# An antibody Fv against a GST N-terminal domain-containing protein

The target is a GST N-terminal domain-containing protein from the Parcubacteria group.

Target sequence: MDYKLILYVKTDCPYCEKVRARAGELNITLEERNIAQMEYLDELMERGGKRQVPFLLDEERGVSMYESDDIIQYLEGRTSK

Starting Fv, numbered sequentially along each chain: VH: EVQLQQSGAELVRAGSSVKMSCKASGYTFTYSYMNWVKQRPGQGLEWIGYISFDDGSTKYNEKFKGKTTLTVDKSSSTAYMQLRSLTSEDSAVYFCARGIRGSKAISMGYWGQGTTLTVSS VL: DISMTQGTSSLSARLGDRVTISCRASQDVVKLLNWYQQKPDGTVSLLIYYASKLHSGVPSRFSGSGSGTDYSLTISTLEQEDIATYFCQQGFDLPYTFGGGTKLEIK

A model of the two together, with the target as the first chain:
Amino acid sequence: MDYKLILYVKTDCPYCEKVRARAGELNITLEERNIAQMEYLDELMERGGKRQVPFLLDEERGVSMYESDDIIQYLEGRTSK
Amino acid sequence: EVQLQQSGAELVRAGSSVKMSCKASGYTFTYSYMNWVKQRPGQGLEWIGYISFDDGSTKYNEKFKGKTTLTVDKSSSTAYMQLRSLTSEDSAVYFCARGIRGSKAISMGYWGQGTTLTVSS
Amino acid sequence: DISMTQGTSSLSARLGDRVTISCRASQDVVKLLNWYQQKPDGTVSLLIYYASKLHSGVPSRFSGSGSGTDYSLTISTLEQEDIATYFCQQGFDLPYTFGGGTKLEIK
């Protein structure tokens, strides 16, 4: 049920915290990758193309997206049946 | 910009197998997936599956599971699709299509020209 | 599987007309909805992704809208080169699925 969902984040990121809080409410587990680590920044740049967080990756479904509101809508869509 | 060049048209007998290719050139994204899409004459588009250039992992439309094998050669930036146990239902144009950056596999921004497969009885 | 329905399989319009093509999903696809154009020569290209985002190089006369289960593609001023078949496609769940297509012809 809980597929591997990756969220690229940074420290002191209010939009990242917004996503994290909503995921918690939905009982969704996110694997967070903080871009302070060079490896994760490189992944973000290759996968998304922008140095911008939060960025969601759903490997099971081949989905990725920027924008906290879009990410939250996606997570809600996964749980609304 | 990404360009996808597919292998040429195929005329094959029923019961045999065929392997077609899709070579990517231009700037490519390491974590992008290659989708394969079927179109029968005068009909719509049907998603077959995708494969990761990074690690070769695949997802298949269950309808094509068992019929289709997807592979990649990372060093040549080439994806392959093998169809086996061919029947007339497999006669179609087959496209490869690669996702745009930031959308992974689902938004297919780059399409090959298509490979026409004709299966004769 | 999520089925995608384009209510009109064929549509005729005149040069300069505003044209709207509809697409309905069997369930909420959360704006993970793309539009493709297939030219008569078979060439396929992406027009709109994520319901409303214009793909690079696509003329601004193309736009997309919608949410939930109902989506549409609009061509504000129809041009000769817009003769094509238009497909919607959902990316919310596997397998990805396409609408049946809407063939656009000019009167």

All structures and changes in binding described here are predicted, not measured.

## Step 1. VL Gly91Tyr and Asp93Tyr

Against the starting design, the first template, this mutant looks like a large step backward in predicted binding. In CDR-L3, Gly91 grazes target Val63, while Asp93 forms salt bridges with target Arg61 and Arg78. The mutant has no reliable pose. Lost charge pairing or added bulk could be responsible.

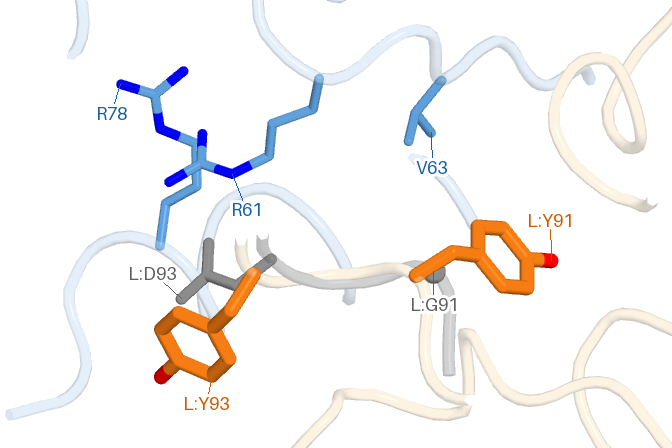
VL Gly91Tyr and Asp93Tyr near target Arg61, Val63 and Arg78, with old side chains gray, new ones orange and target residues blue. In every panel, a dashed line is a polar contact in that particular model; a bond that most other predictions lack is treated as absent in the text.

## Step 2. VH Tyr31Glu

The Tyr31Glu variant is predicted to be far less able to bind. The CDR-H1 tyrosine rests against target Glu46 and Arg47, and without it the model finds no convincing complex. Glutamate probably fails to replace the ring's broad surface, and it may repel Glu46.

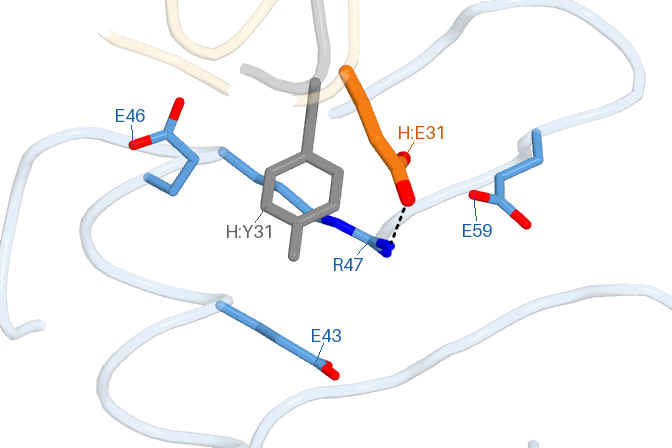
VH Tyr31Glu with target Glu43, Glu46 and Arg47.

## Step 3. VH Gly102Gln and VL Val30Ile

For this variant, predicted affinity falls and the pose becomes uncertain. In the template, the CDR-H3 glycine hydrogen-bonds through its backbone to target Arg47 and Ser64, and Val30 in CDR-L1 touches target Gln73. A side chain at 102 might disturb that close approach, but neither change is tested alone.

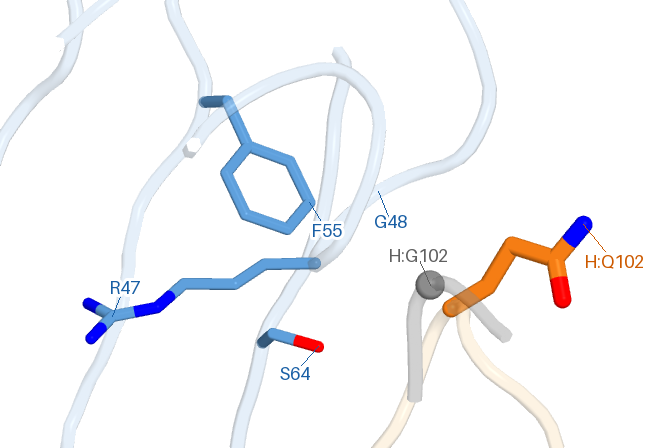
VH Gly102Gln with target Arg47, Gly48 and Ser64.

## Step 4. VL Tyr50Gln

In the model, the Tyr50Gln mutant looks like a wash. The CDR-L2 tyrosine hydrogen-bonds to the backbone of target Ser64, whereas glutamine only brushes target Met65 and Asp70. That bond appears dispensable, but the template keeps its tyrosine.

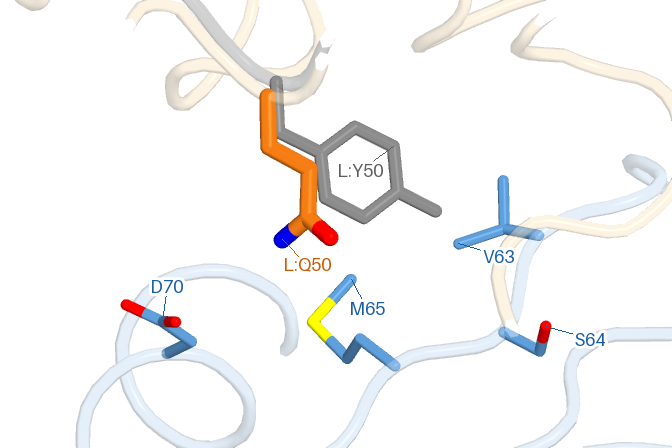
VL Tyr50Gln with target Ser64, Met65 and Asp70.

## Step 5. VL Leu32Lys

The Leu32Lys change is expected to leave the Fv much less able to bind. This CDR-L1 leucine lies against target Val63 and Tyr74, and lysine yields no dependable pose. Burying a charge on this hydrophobic patch is the likely cost.

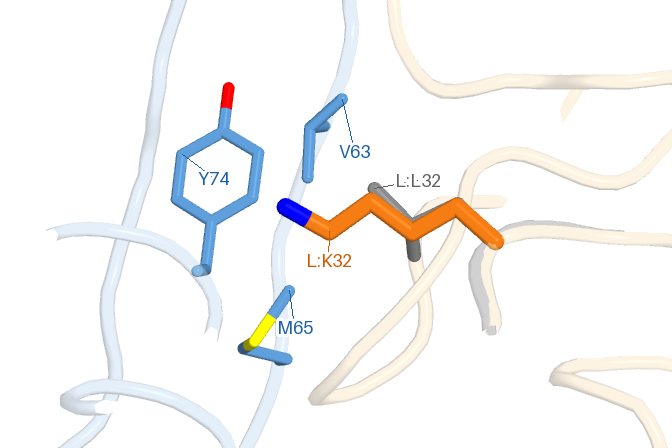
VL Leu32Lys, laid onto the template's pose, with target Val63, Met65 and Tyr74.

## Step 6. VH Tyr50Asn and Lys59Asn

Computed affinity drops for this CDR-H2 pair. Tyr50 hydrogen-bonds to the backbone of target Glu59 and Gly62, and Lys59 forms a salt bridge with target Glu60. The mutant cannot be placed with confidence. Asparagine is shorter than either residue and uncharged, so both positions may lose their hold.

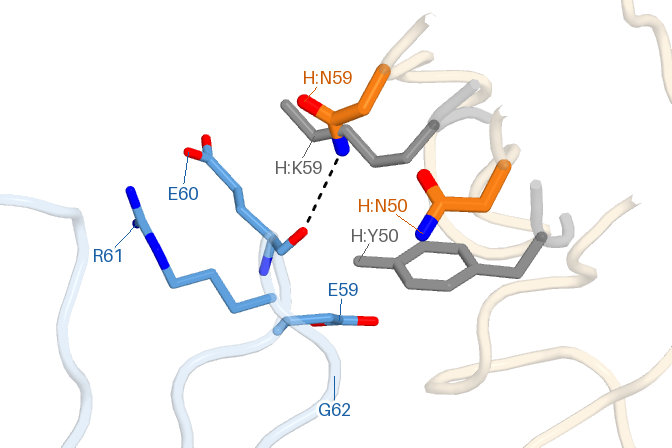
VH Tyr50Asn and Lys59Asn with target Glu59, Glu60 and Gly62.

## Step 7. VH Arg101Asn

The Arg101Asn mutant looks like a major setback in the prediction. The CDR-H3 arginine lies across target Gly48 and Gly49, where a helix ends. Asparagine, which gives no trustworthy pose, is probably too short to cover this surface.

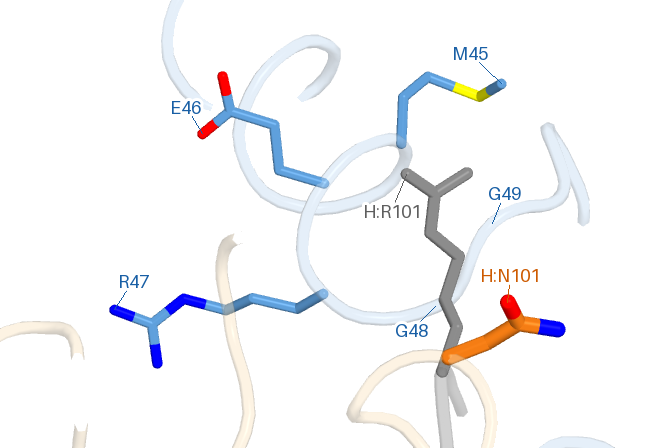
VH Arg101Asn with target Glu46, Gly48 and Gly49.

## Step 8. VH Phe29Trp and Ile106Gln

This variant is predicted to be better able to bind, and it becomes the template. Position 29 in CDR-H1 only skims target Glu46 with either ring. In CDR-H3, Gln106 keeps isoleucine's contact with target Val63 and adds hydrogen bonds to the backbone of target Gly62 and Ser64. Nearby, VL Leu32 gains contact with target Met65, and VL Tyr50 trades its Ser64 bond for packing on target Asp70. An amide suits the exposed edge of a strand, though the gain cannot be assigned to either change alone.

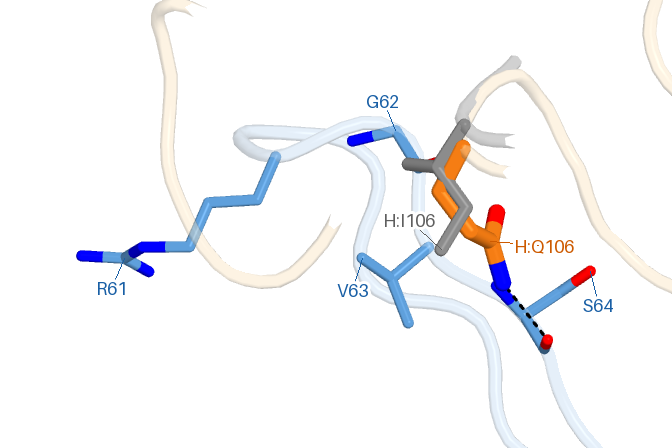
VH Ile106Gln with target Gly62, Val63 and Ser64.

## Step 9. VL Phe92Leu

For the Phe92Leu variant, predicted affinity falls steeply, and no clear pose emerges. The CDR-L3 phenylalanine covers Tyr74, Gly77 and Arg78 on a target helix, and its backbone hydrogen-bonds to Arg78. Leucine is also hydrophobic, which suggests that the ring's size and flatness matter.

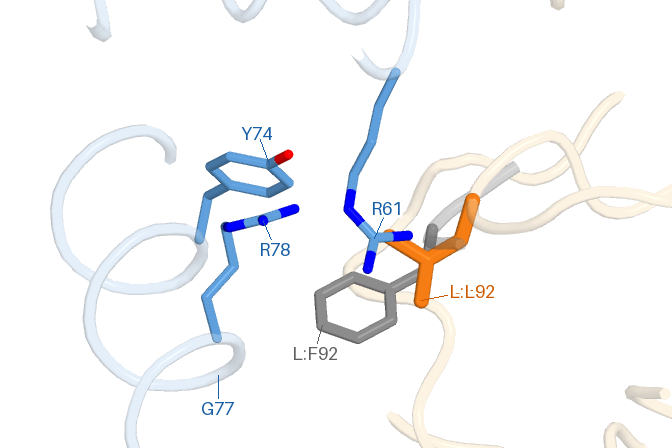
VL Phe92Leu with target Tyr74, Gly77 and Arg78.

## Step 10. VH Ser103Asp and VL Leu32Arg

The modelled double mutant looks like a long step backward, with no credible pose. In the template, Ser103 in CDR-H3 lightly touches target Ser64, and Leu32 packs against target Met65 and Tyr74. The result agrees with step 5, where a charge at VL 32 also fares badly, but the aspartate may contribute.

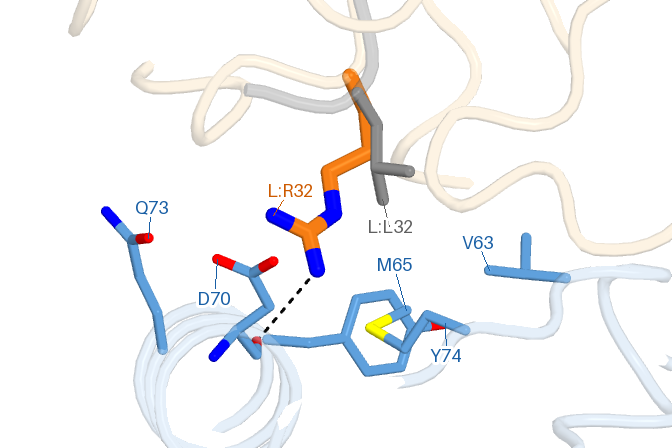
VL Leu32Arg with target Met65, Asp70 and Tyr74.

## Step 11. VL Val30His

The Val30His change is expected to leave the Fv better able to bind, and it is carried forward. Valine touches only target Gln73, while histidine also reaches Gly77, a helical turn away. A flat ring plausibly fits the space that glycine leaves open. Elsewhere, VH Arg101 packs against target Glu46, VH Lys104 pairs with target Glu59, and VL Tyr50 hydrogen-bonds to target Asp70. VH Gln106 gives up its bond to target Ser64.

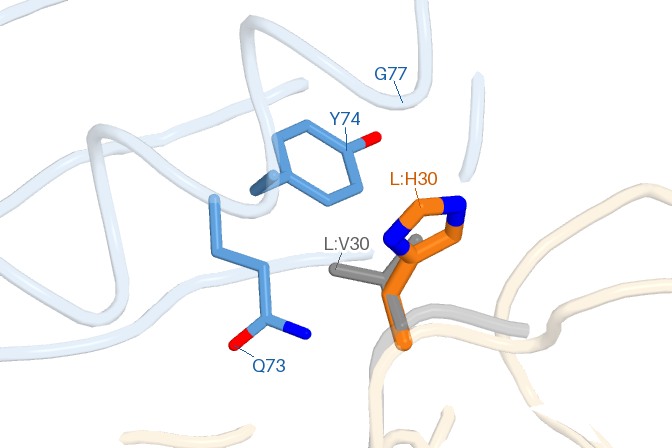
VL Val30His with target Gln73, Tyr74 and Gly77.

## Step 12. VH Tyr27His

With Tyr27His, computed affinity declines sharply. The CDR-H1 tyrosine scarcely meets target Glu46, histidine makes no lasting contact, and VL Tyr50 loses its bond to target Asp70. These small differences do not explain so large an effect. The tyrosine may help shape its own loop.

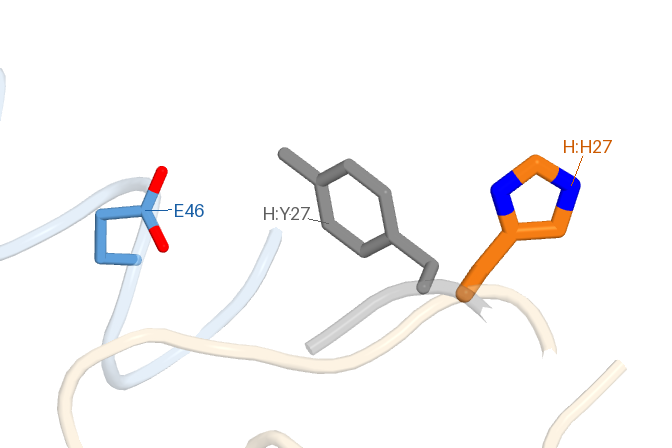
VH Tyr27His with target Glu46.

## Step 13. VH Lys59Glu and Arg101Lys

This mutant looks far weaker in the prediction and has no secure pose. Glutamate at 59 replaces the salt bridge to target Glu60 with a likely repulsion. Arg101 by now has both a salt bridge and a hydrogen bond to target Glu46, and lysine keeps its charge but lacks its flat guanidinium group. Either change could account for the loss.

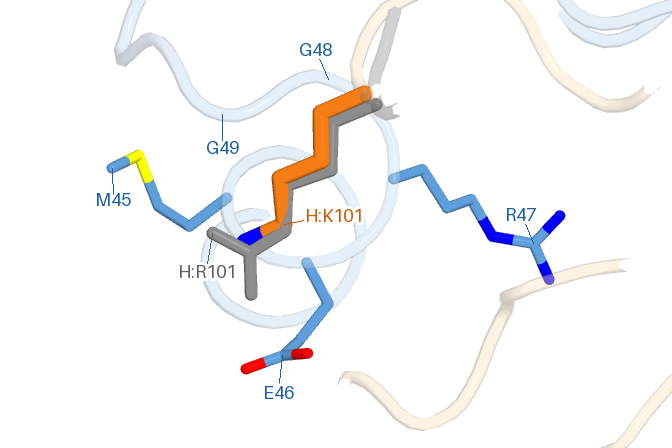
VH Arg101Lys with target Glu46, Gly48 and Gly49.

## Step 14. VH Arg101Gln

The Arg101Gln variant is predicted to be much less able to bind. Glutamine touches target Gly49 and bonds to its backbone, but loses arginine's contacts with Glu46 and Gly48. Backbone bonds along CDR-H3 also rearrange: VH Gly102 switches from target Arg47 to Gly48, and VH Ser103 releases target Ser64. Together with step 7, this suggests that neutral amides cannot replace arginine's reach and charge.

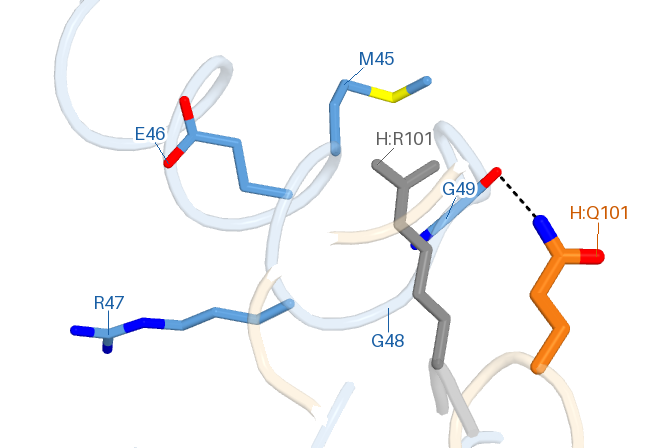
VH Arg101Gln with target Glu46, Gly48 and Gly49.

## Step 15. VH Lys104Tyr

For the Lys104Tyr variant, predicted affinity rises, and the template takes the change. Both CDR-H3 residues pack against target Leu57, Glu59, Gly62 and Val63 and bond through their backbone to Ser64. Tyrosine replaces the salt bridge to Glu59 with a hydrogen bond, so a positive charge seems unnecessary here.

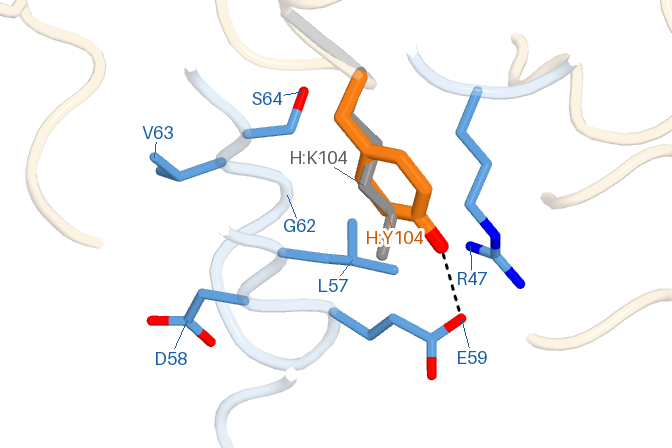
VH Lys104Tyr with target Leu57, Glu59, Gly62, Val63 and Ser64.

## Step 16. VH Tyr104Ala

In the model, the Tyr104Ala mutant looks like an improvement, and it is kept. Alanine loses target Leu57 and Glu59 but retains Gly62, Val63 and the backbone bond to Ser64. VH Tyr50 gains contact with target Arg61 and VH Ala105 with target Gly62, while VL Lys31 loses a salt bridge to target Asp70. Since tyrosine and alanine both outdo lysine, size alone is no explanation. Removing the charge may help, and alanine may then let its neighbours settle closer.

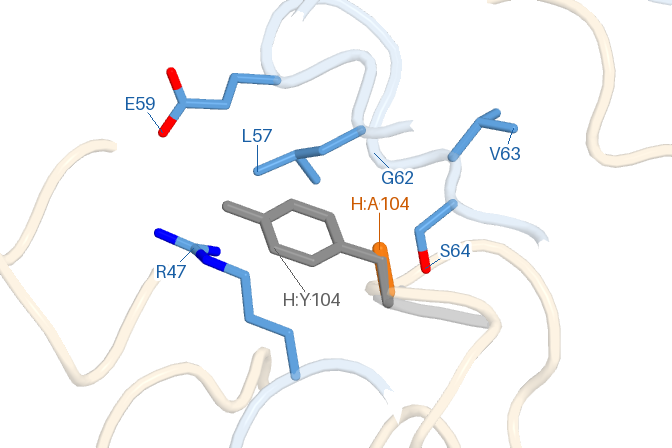
VH Tyr104Ala with target Leu57, Glu59, Gly62, Val63 and Ser64.

## The resulting design

The best design carries VH Phe29Trp, Lys104Ala and Ile106Gln, with VL Val30His. It is predicted to bind far better than the starting Fv, through a confidently modelled interface.

Final sequence: VH: EVQLQQSGAELVRAGSSVKMSCKASGYTWTYSYMNWVKQRPGQGLEWIGYISFDDGSTKYNEKFKGKTTLTVDKSSSTAYMQLRSLTSEDSAVYFCARGIRGSAAQSMGYWGQGTTLTVSS VL: DISMTQGTSSLSARLGDRVTISCRASQDVHKLLNWYQQKPDGTVSLLIYYASKLHSGVPSRFSGSGSGTDYSLTISTLEQEDIATYFCQQGFDLPYTFGGGTKLEIK

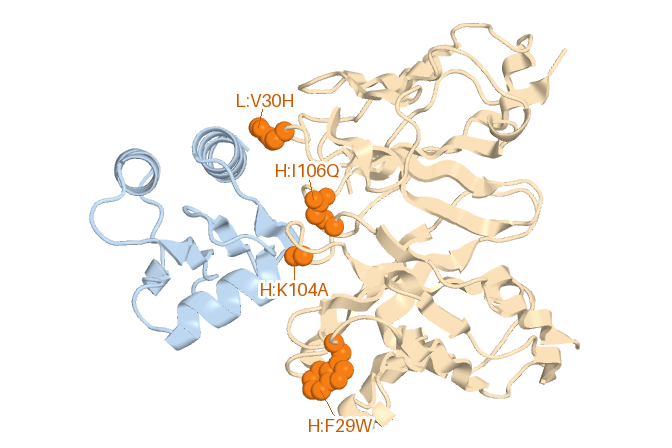
The final complex, with the target pale blue, the Fv pale orange and side chains that differ from the start as orange spheres.

## What this target asks of a binder

The predictions favor a CDR-H3 whose backbone, from VH 102 to 106, hydrogen-bonds to target Arg47 and the Gly62–Ser64 strand. Alanine does best of the residues tried at VH 104, and glutamine at VH 106 is favored alongside tryptophan at VH 29.

Around target Glu46–Gly49, they favor arginine at VH 101 and tyrosine at VH 31. Around target Tyr74, they favor hydrophobic leucine at VL 32 and flat rings, phenylalanine at VL 92 and histidine at VL 30. VH Tyr50, Lys59 and Gly102 and VL Asp93 also seem worth keeping, although they are changed only in pairs. VL 50 tolerates glutamine.

The predictions argue against a positive charge at VL 32, glutamate at VH 31, neutral amides at VH 101 and a smaller aliphatic residue at VL 92. They also disfavor histidine at VH 27, even though that position hardly touches the target.